A helical minibinder against a CCDC144C-like coiled-coil protein

A phenylalanine in a short break between helices is the one nonhelical residue of the binding site on this target, a CCDC144C-like coiled-coil domain-containing protein from Piliocolobus tephrosceles. The sequence shown may be a single domain of it.

Target: RLVNELNHLKEIERQNEKEKAEREVIVRQLQQKRNDVLNKQLSTKALLDASWRHSVHLENELQDSRKKLDQIRSQFPEIADQLRATIRCTKKMEGHAHRLEIENAMIRKTIKKQDEQIERLEKILQRRSLMLPVFRK

Starting binder: MREELREAVEEFWEESERRFEELPRKVERLRERLREIRRRSRRGELSPAELRRELKELLKSTDETIRQFRRFKRENQEFISSIIARLLS

Co-folded model of the target and the binder:
Amino acid sequence: RLVNELNHLKEIERQNEKEKAEREVIVRQLQQKRNDVLNKQLSTKALLDASWRHSVHLENELQDSRKKLDQIRSQFPEIADQLRATIRCTKKMEGHAHRLEIENAMIRKTIKKQDEQIERLEKILQRRSLMLPVFRK
Amino acid sequence: MREELREAVEEFWEESERRFEELPRKVERLRERLREIRRRSRRGELSPAELRRELKELLKSTDETIRQFRRFKRENQEFISSIIARLLS
């Protein structure tokens, strides 16, 4: 009677240890996924911060030029107008470059997907070659 | 002196305008190439290796175009700064 109760308690303890080990594996996996998400968020934030700093720097340089052009405007109105037009073109050039950079990032992601797909196809062909009998001649 | 500066600014602006007309046309051609590559890929007309090759060639062209935009931007900023410095000195 006592032997049967002891065996029952041992089985409960073994099951509890198994469940604890399984939960620890799940927790570790979730921690890894959380860290992966955090790293991706940090990378995205770093890219956005760099783009924003570049935009702020460009706006500050253009703002300084605009203030100086206001000082010149009374004496050199035609020159000031043309330089303002050139400043507008400069902003448009950066806009075009930024949009192309975004598209290039997407293209690079697509190329990476193709690299991964090519690797998978090569593995499939390698496995089929190993399983096929040697062709005569 | 002031007439010479006015003429230099006008000439630079005309060249800048020409560059701005030329480069947007280049961008549109690059976007059309991308749309065509995507269309062929959706229709199953491109293997993964062919799609990779087409996209890498497009990347070379778009990277060159981006470098051209950035070069022209730098030249504009340097020119504007130089003219402003002359007028304020």

That phenylalanine, target F76, lies at one end of a long surface running to target I118. The 89-residue binder lays two helices along it, with helix 2 making most of the contacts. Nothing here is measured in a laboratory: the structures and the effect of each mutation are computed. All mutations are in the binder, and each mutant is compared with the current lead, initially the starting design.

1. L87D changes a leucine near the end of helix 2 that nestles among target I72, F76 and I79. Predicted binding is greatly reduced, and the mutant cannot be placed reliably on the target. The likely cause is that aspartate covers less of this hydrophobic cluster and brings a charge that is costly to remove from water. The starting design remains the lead.

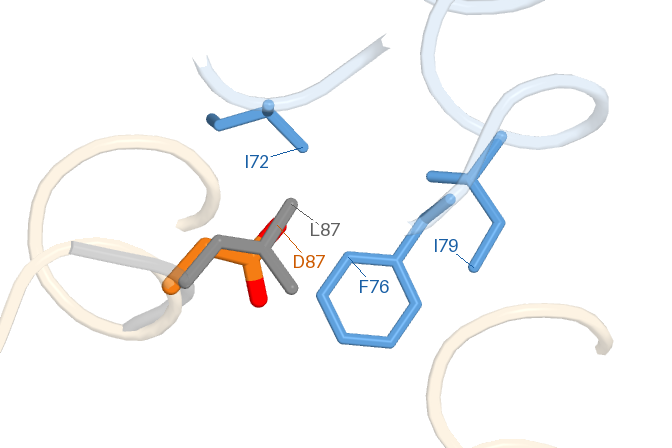
L87D beside target I72, F76 and I79, with the old side chain in gray, the new one in orange and target residues in blue. Dashes in these pictures mark polar contacts in a single prediction; the text follows the consensus of the predictions, so the two can differ.

2. L59K replaces a helix 2 leucine lying against target N104, I107 and R108. The result is a large reduction in predicted binding, with no trustworthy model of the complex. Lysine probably puts a positive charge where nonpolar surface is needed, and close to the like charge of target R108. The mutation is dropped.

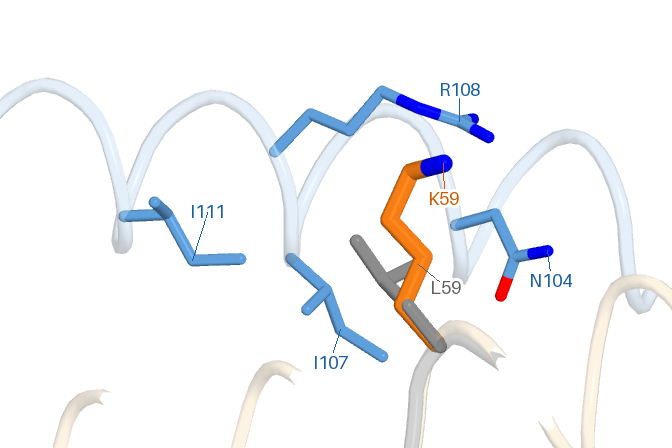
L59K, overlaid on the earlier design's pose, with target N104, I107, R108 and I111.

3. L55P+D63K alters two helix 2 residues: L55 contacts target I107, T110 and I111, while D63 hydrogen-bonds to target N104 and forms a salt bridge with target R108. Predicted binding is sharply reduced, and the binder's position becomes uncertain. Proline may distort the helix, and lysine may turn attraction to target R108 into repulsion. Either could be responsible, and neither is kept.

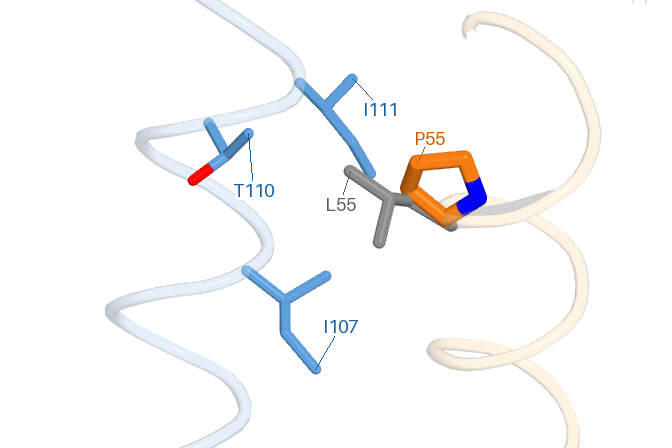
L55P, overlaid on the earlier design's pose, with target I107, T110 and I111.

4. V9W enlarges a helix 1 valine that touches target Q82 and L83. The mutant is set aside, its predicted binding greatly reduced. Tryptophan keeps both neighbors and hydrogen-bonds to Q82, and binder M1 reaches target I79. However, binder R2, R6 and W13 lose contact with target F76, I79 and C89, respectively. The bulky ring seems to unsettle this part of helix 1, outweighing its local gain.

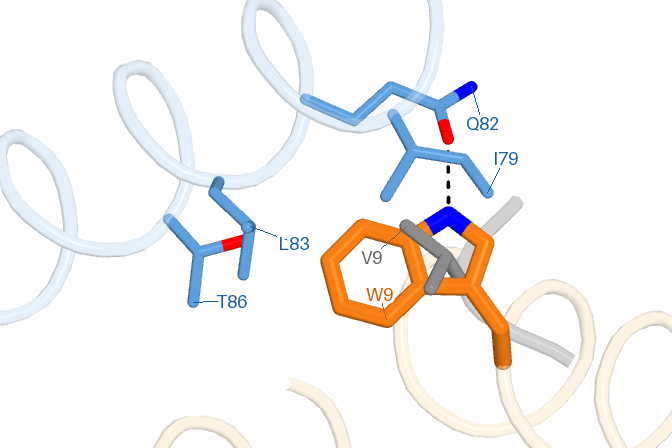
V9W with target I79, Q82, L83 and T86.

5. P48Y+I66S changes P48, which meets target Q117 at the start of helix 2, and I66, which rests against target L100 and E101 in its middle. Predicted binding is reduced, so the lead stays. The tyrosine reaches target I118 and L121, but the serine only grazes target L100, E101 and N104. Lost hydrophobic cover at position 66 is a plausible cause, although the two mutations are not separated.

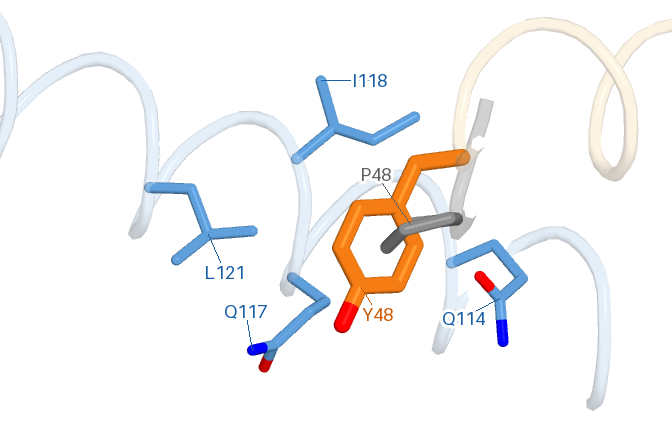
P48Y with target Q114, Q117, I118 and L121.

6. L87E returns to the leucine among target I72, F76 and I79. Predicted binding is reduced by a wide margin, and no dependable arrangement of the two chains emerges. Glutamate is longer than aspartate, yet the added reach does not rescue it, which suggests that this cluster rejects a negative charge at either length. L87 is retained.

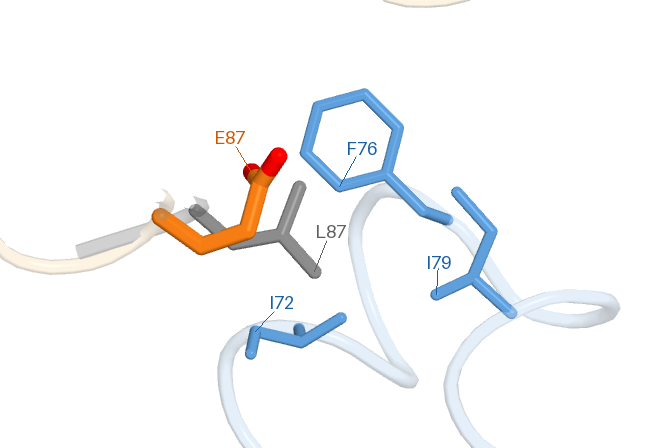
L87E with target I72, F76 and I79.

7. K56R+F69L exchanges two helix 2 residues, a lysine lying along target I111 and a phenylalanine against target M93, H96 and A97. Predicted binding is improved, and this mutant becomes the current lead. The arginine forms a salt bridge with target D115, the leucine keeps the phenylalanine's partners, and binder I66 now also touches target A97. The new charge pair could help, as could a closer fit around the smaller leucine; this mutant alone cannot distinguish them.

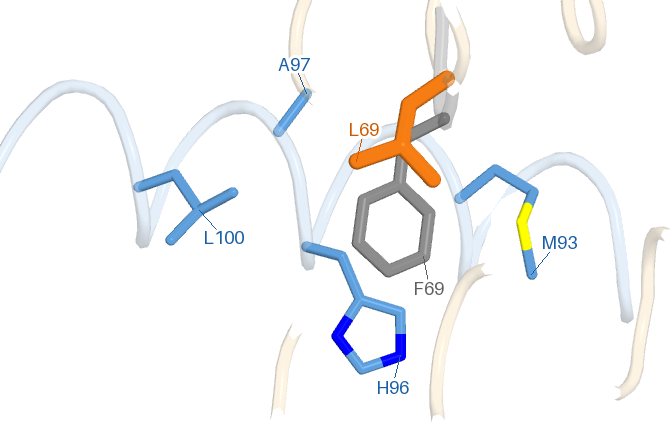
F69L with target M93, H96, A97 and L100.

8. V27Y puts an aromatic ring on helix 1, where valine contacts target H96 and L100. Predicted binding is essentially unchanged, and the valine stays. Tyrosine preserves those contacts and hydrogen-bonds to target R99, but binder R6, F20 and P24 lose contact with target I79, M93 and H96, respectively. Gains and losses may simply offset each other.

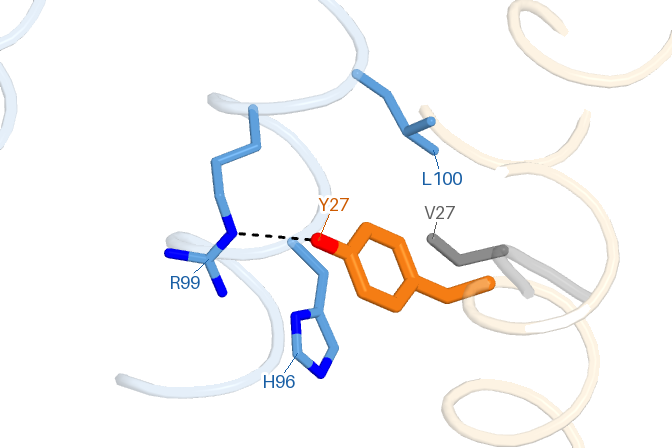
V27Y with target H96, R99 and L100.

9. Q77L replaces a helix 2 glutamine that lies against target E61 and hydrogen-bonds to it. This improves predicted binding, and the mutation joins the lead. Leucine settles against target L58 and L62, while a distant salt bridge appears between binder R38 and target E103. Covering the target's leucines is probably worth more than a hydrogen bond for which water can compete.

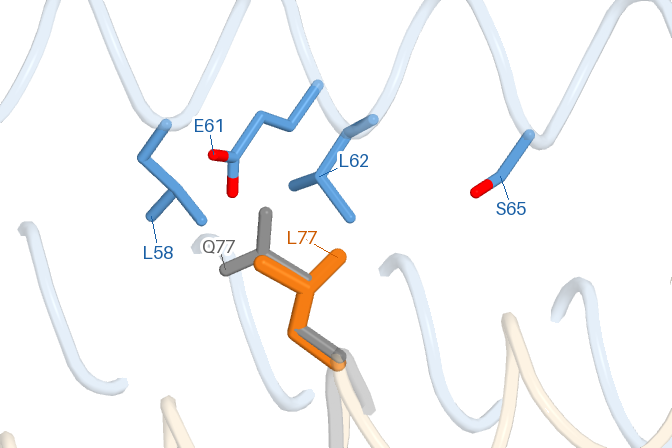
Q77L with target L58, E61, L62 and S65.

10. T62S removes a methyl group from a helix 2 threonine that hydrogen-bonds to target N104. There is no appreciable change in predicted binding. Serine makes the same bond with its own hydroxyl, so the methyl appears to contribute little. The lead keeps T62.

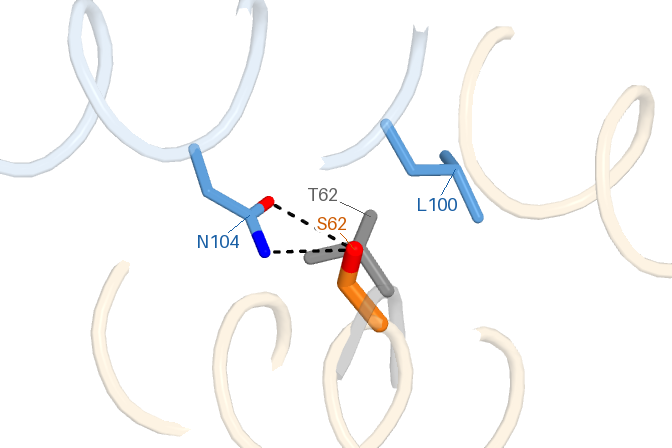
T62S with target L100 and N104.

11. L59F+L77I varies two helix 2 leucines, the first against target N104, I107 and R108, the second against target L58 and L62. Predicted binding holds level, and neither mutation is adopted. Phenylalanine keeps the same partners and gains a backbone hydrogen bond to target N104, while binder T62 and D63 lose their bonds to that residue. Isoleucine keeps both target leucines and also touches target E61 and T90. Unless opposing effects cancel, both positions seem to accept other hydrophobic shapes, in contrast to the charged lysine at 59.

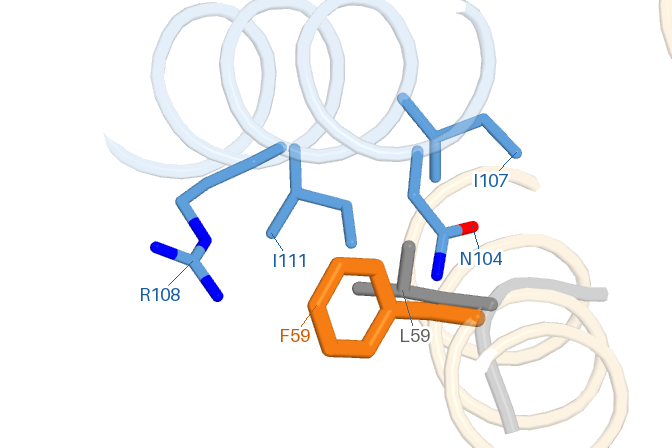
L59F with target N104, I107, R108 and I111.

12. L58F+L88M changes binder L58, which touches target I107, and binder L88, which meets target K68 and I72 at the end of helix 2. The pair leaves predicted binding about where it was and is not carried forward. Phenylalanine still contacts target I107, whereas methionine retains only target K68. Binder P24 and P48 also lose some contacts, so the interface apparently tolerates these small adjustments.

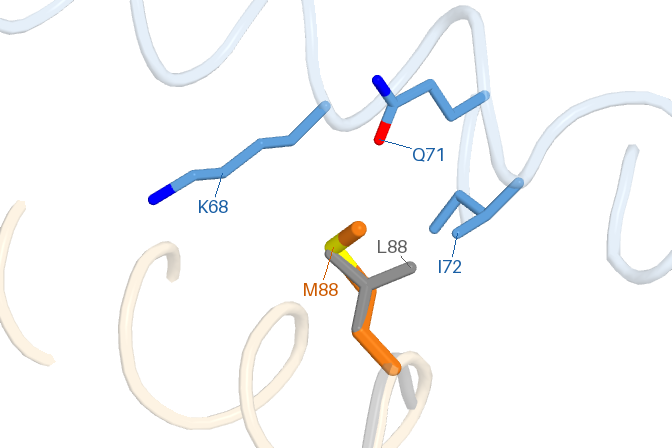
L88M with target K68, Q71 and I72.

13. V9A shortens the helix 1 valine, which in the current lead touches target Q82. Predicted binding is unaffected, and V9 stays. Alanine has no persistent target contact, and binder W13 shifts toward target Q82 and away from target A85 and T86. Taken with V9W, this suggests a position that supplies little itself but has limited room.

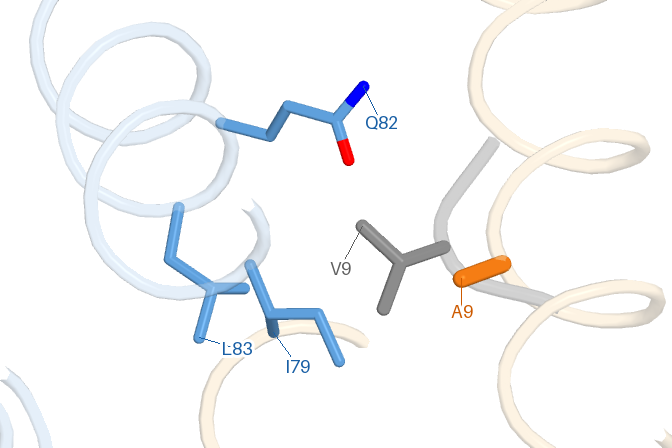
V9A with target I79, Q82 and L83.

14. K73A truncates a helix 2 lysine that lies across target L58, T90 and E94 and forms a salt bridge with E94. Predicted binding is improved, making this the current lead. Alanine only brushes target L58 and T90, so new contacts do not readily explain the gain. Alanine favors helix formation, and removing a long, charged chain may ease crowding. Target E94 also keeps a salt bridge to binder R70, which may have made the lysine dispensable.

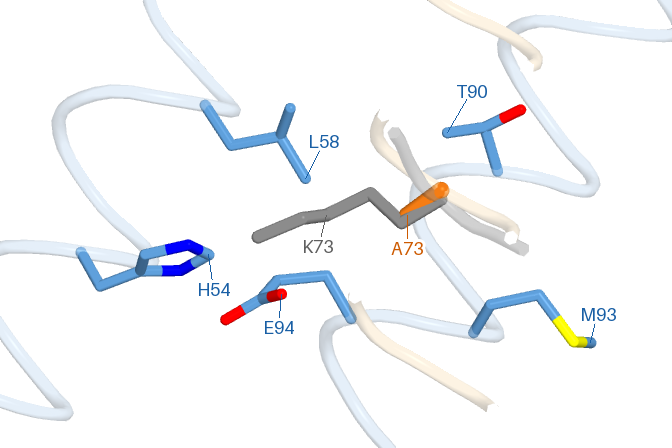
K73A with target H54, L58, T90, M93 and E94.

15. I83T places a smaller, more polar residue on helix 2, where isoleucine contacts target L83. The lead is kept, as predicted binding hardly moves. Threonine still touches target L83, probably because its branched shape and methyl group preserve enough of the original surface.

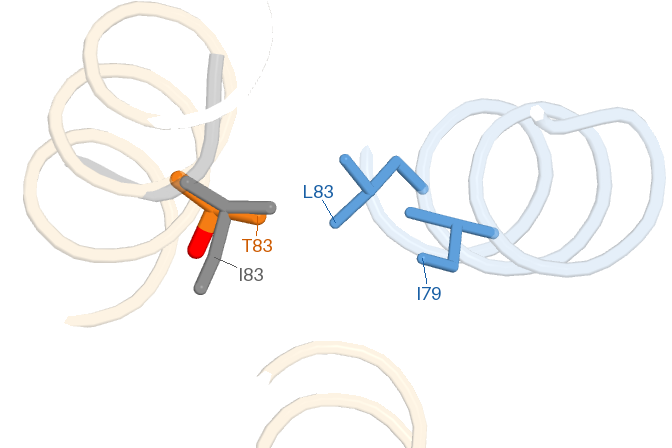
I83T with target I79 and L83.

16. L88S substitutes a small polar residue for the helix 2 leucine beside target K68 and I72. Predicted binding is unchanged, and L88 remains. Serine makes no lasting contact with the target. Together with the methionine tried here, this implies that position 88 is a dispensable edge of the interface, despite being next to L87.

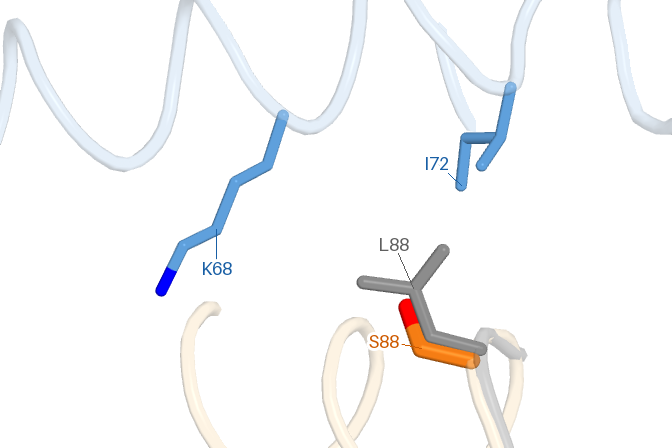
L88S with target K68 and I72.

17. L34I moves the branch point of a helix 1 side chain that touches target I107. No real difference in predicted binding follows, and the mutation is not taken up. Isoleucine keeps that contact and adds target E103, suggesting that either hydrophobic shape serves here.

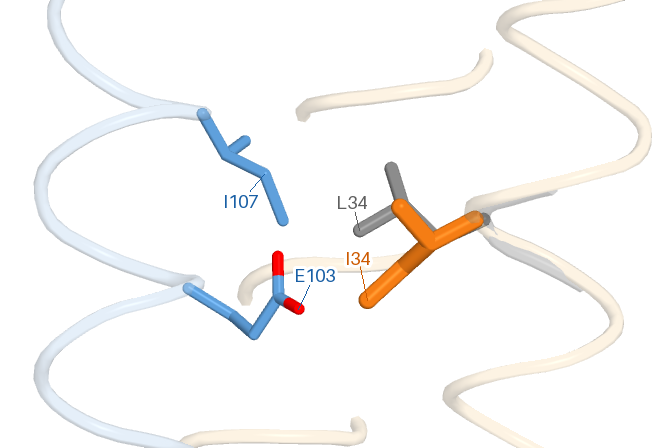
L34I with target E103 and I107.

18. R56K restores the original lysine on helix 2, in place of the arginine paired with target D115. Predicted binding stays about the same, so the lead retains R56. Lysine gives up the salt bridge and lies along target I111 again. The bridge thus seems to add little, which points to F69L as the likelier source of the gain in mutant 7, although the comparison is made in a later background.

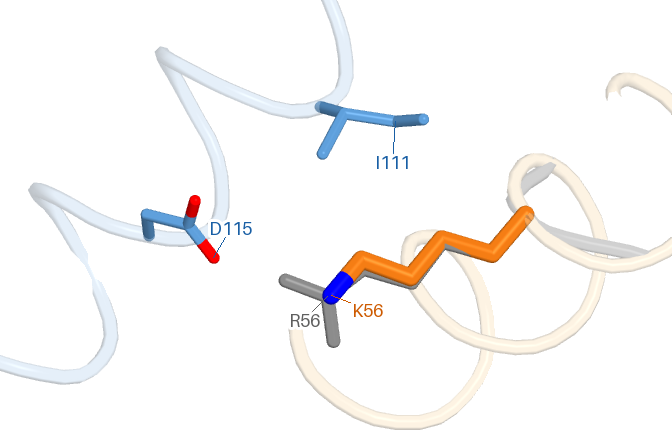
R56K with target I111 and D115.

The best design overall is mutant 14, which carries K56R+F69L+K73A+Q77L. Its predicted binding is greatly improved over that of the starting design, and its interface is modelled with confidence.

Final binder: MREELREAVEEFWEESERRFEELPRKVERLRERLREIRRRSRRGELSPAELRRELRELLKSTDETIRQLRRFARENLEFISSIIARLLS

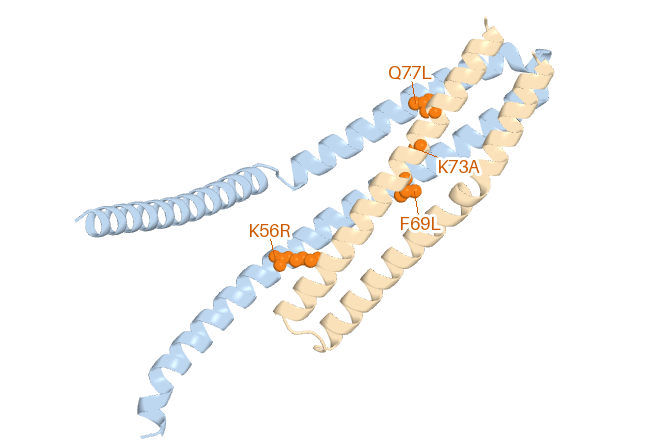
The final complex, with the target in pale blue, the binder in pale orange and the side chains that differ from the start as orange spheres.

The predictions favor a line of hydrophobic side chains along binder helix 2. Position 87 wants a nonpolar residue such as leucine against target I72, F76 and I79, and position 59 wants leucine or perhaps phenylalanine beside target I107. Leucine is favored at 77, facing target L58 and L62, and probably at 69, facing target M93, H96 and A97. At 73, small alanine does better than lysine. Binder L55, D63 and I66 are best preserved, though the evidence for each comes from a double mutant.

The predictions allow more freedom at binder positions 27, 34, 56, 62, 83 and 88, where the substitutions tried make little difference. They argue against acidic residues at 87, lysine at 59, tryptophan at 9 and, less certainly, proline at 55, charge reversal at 63 or serine at 66. Across this site, they reward well-fitted nonpolar contact more consistently than an added hydrogen bond or salt bridge.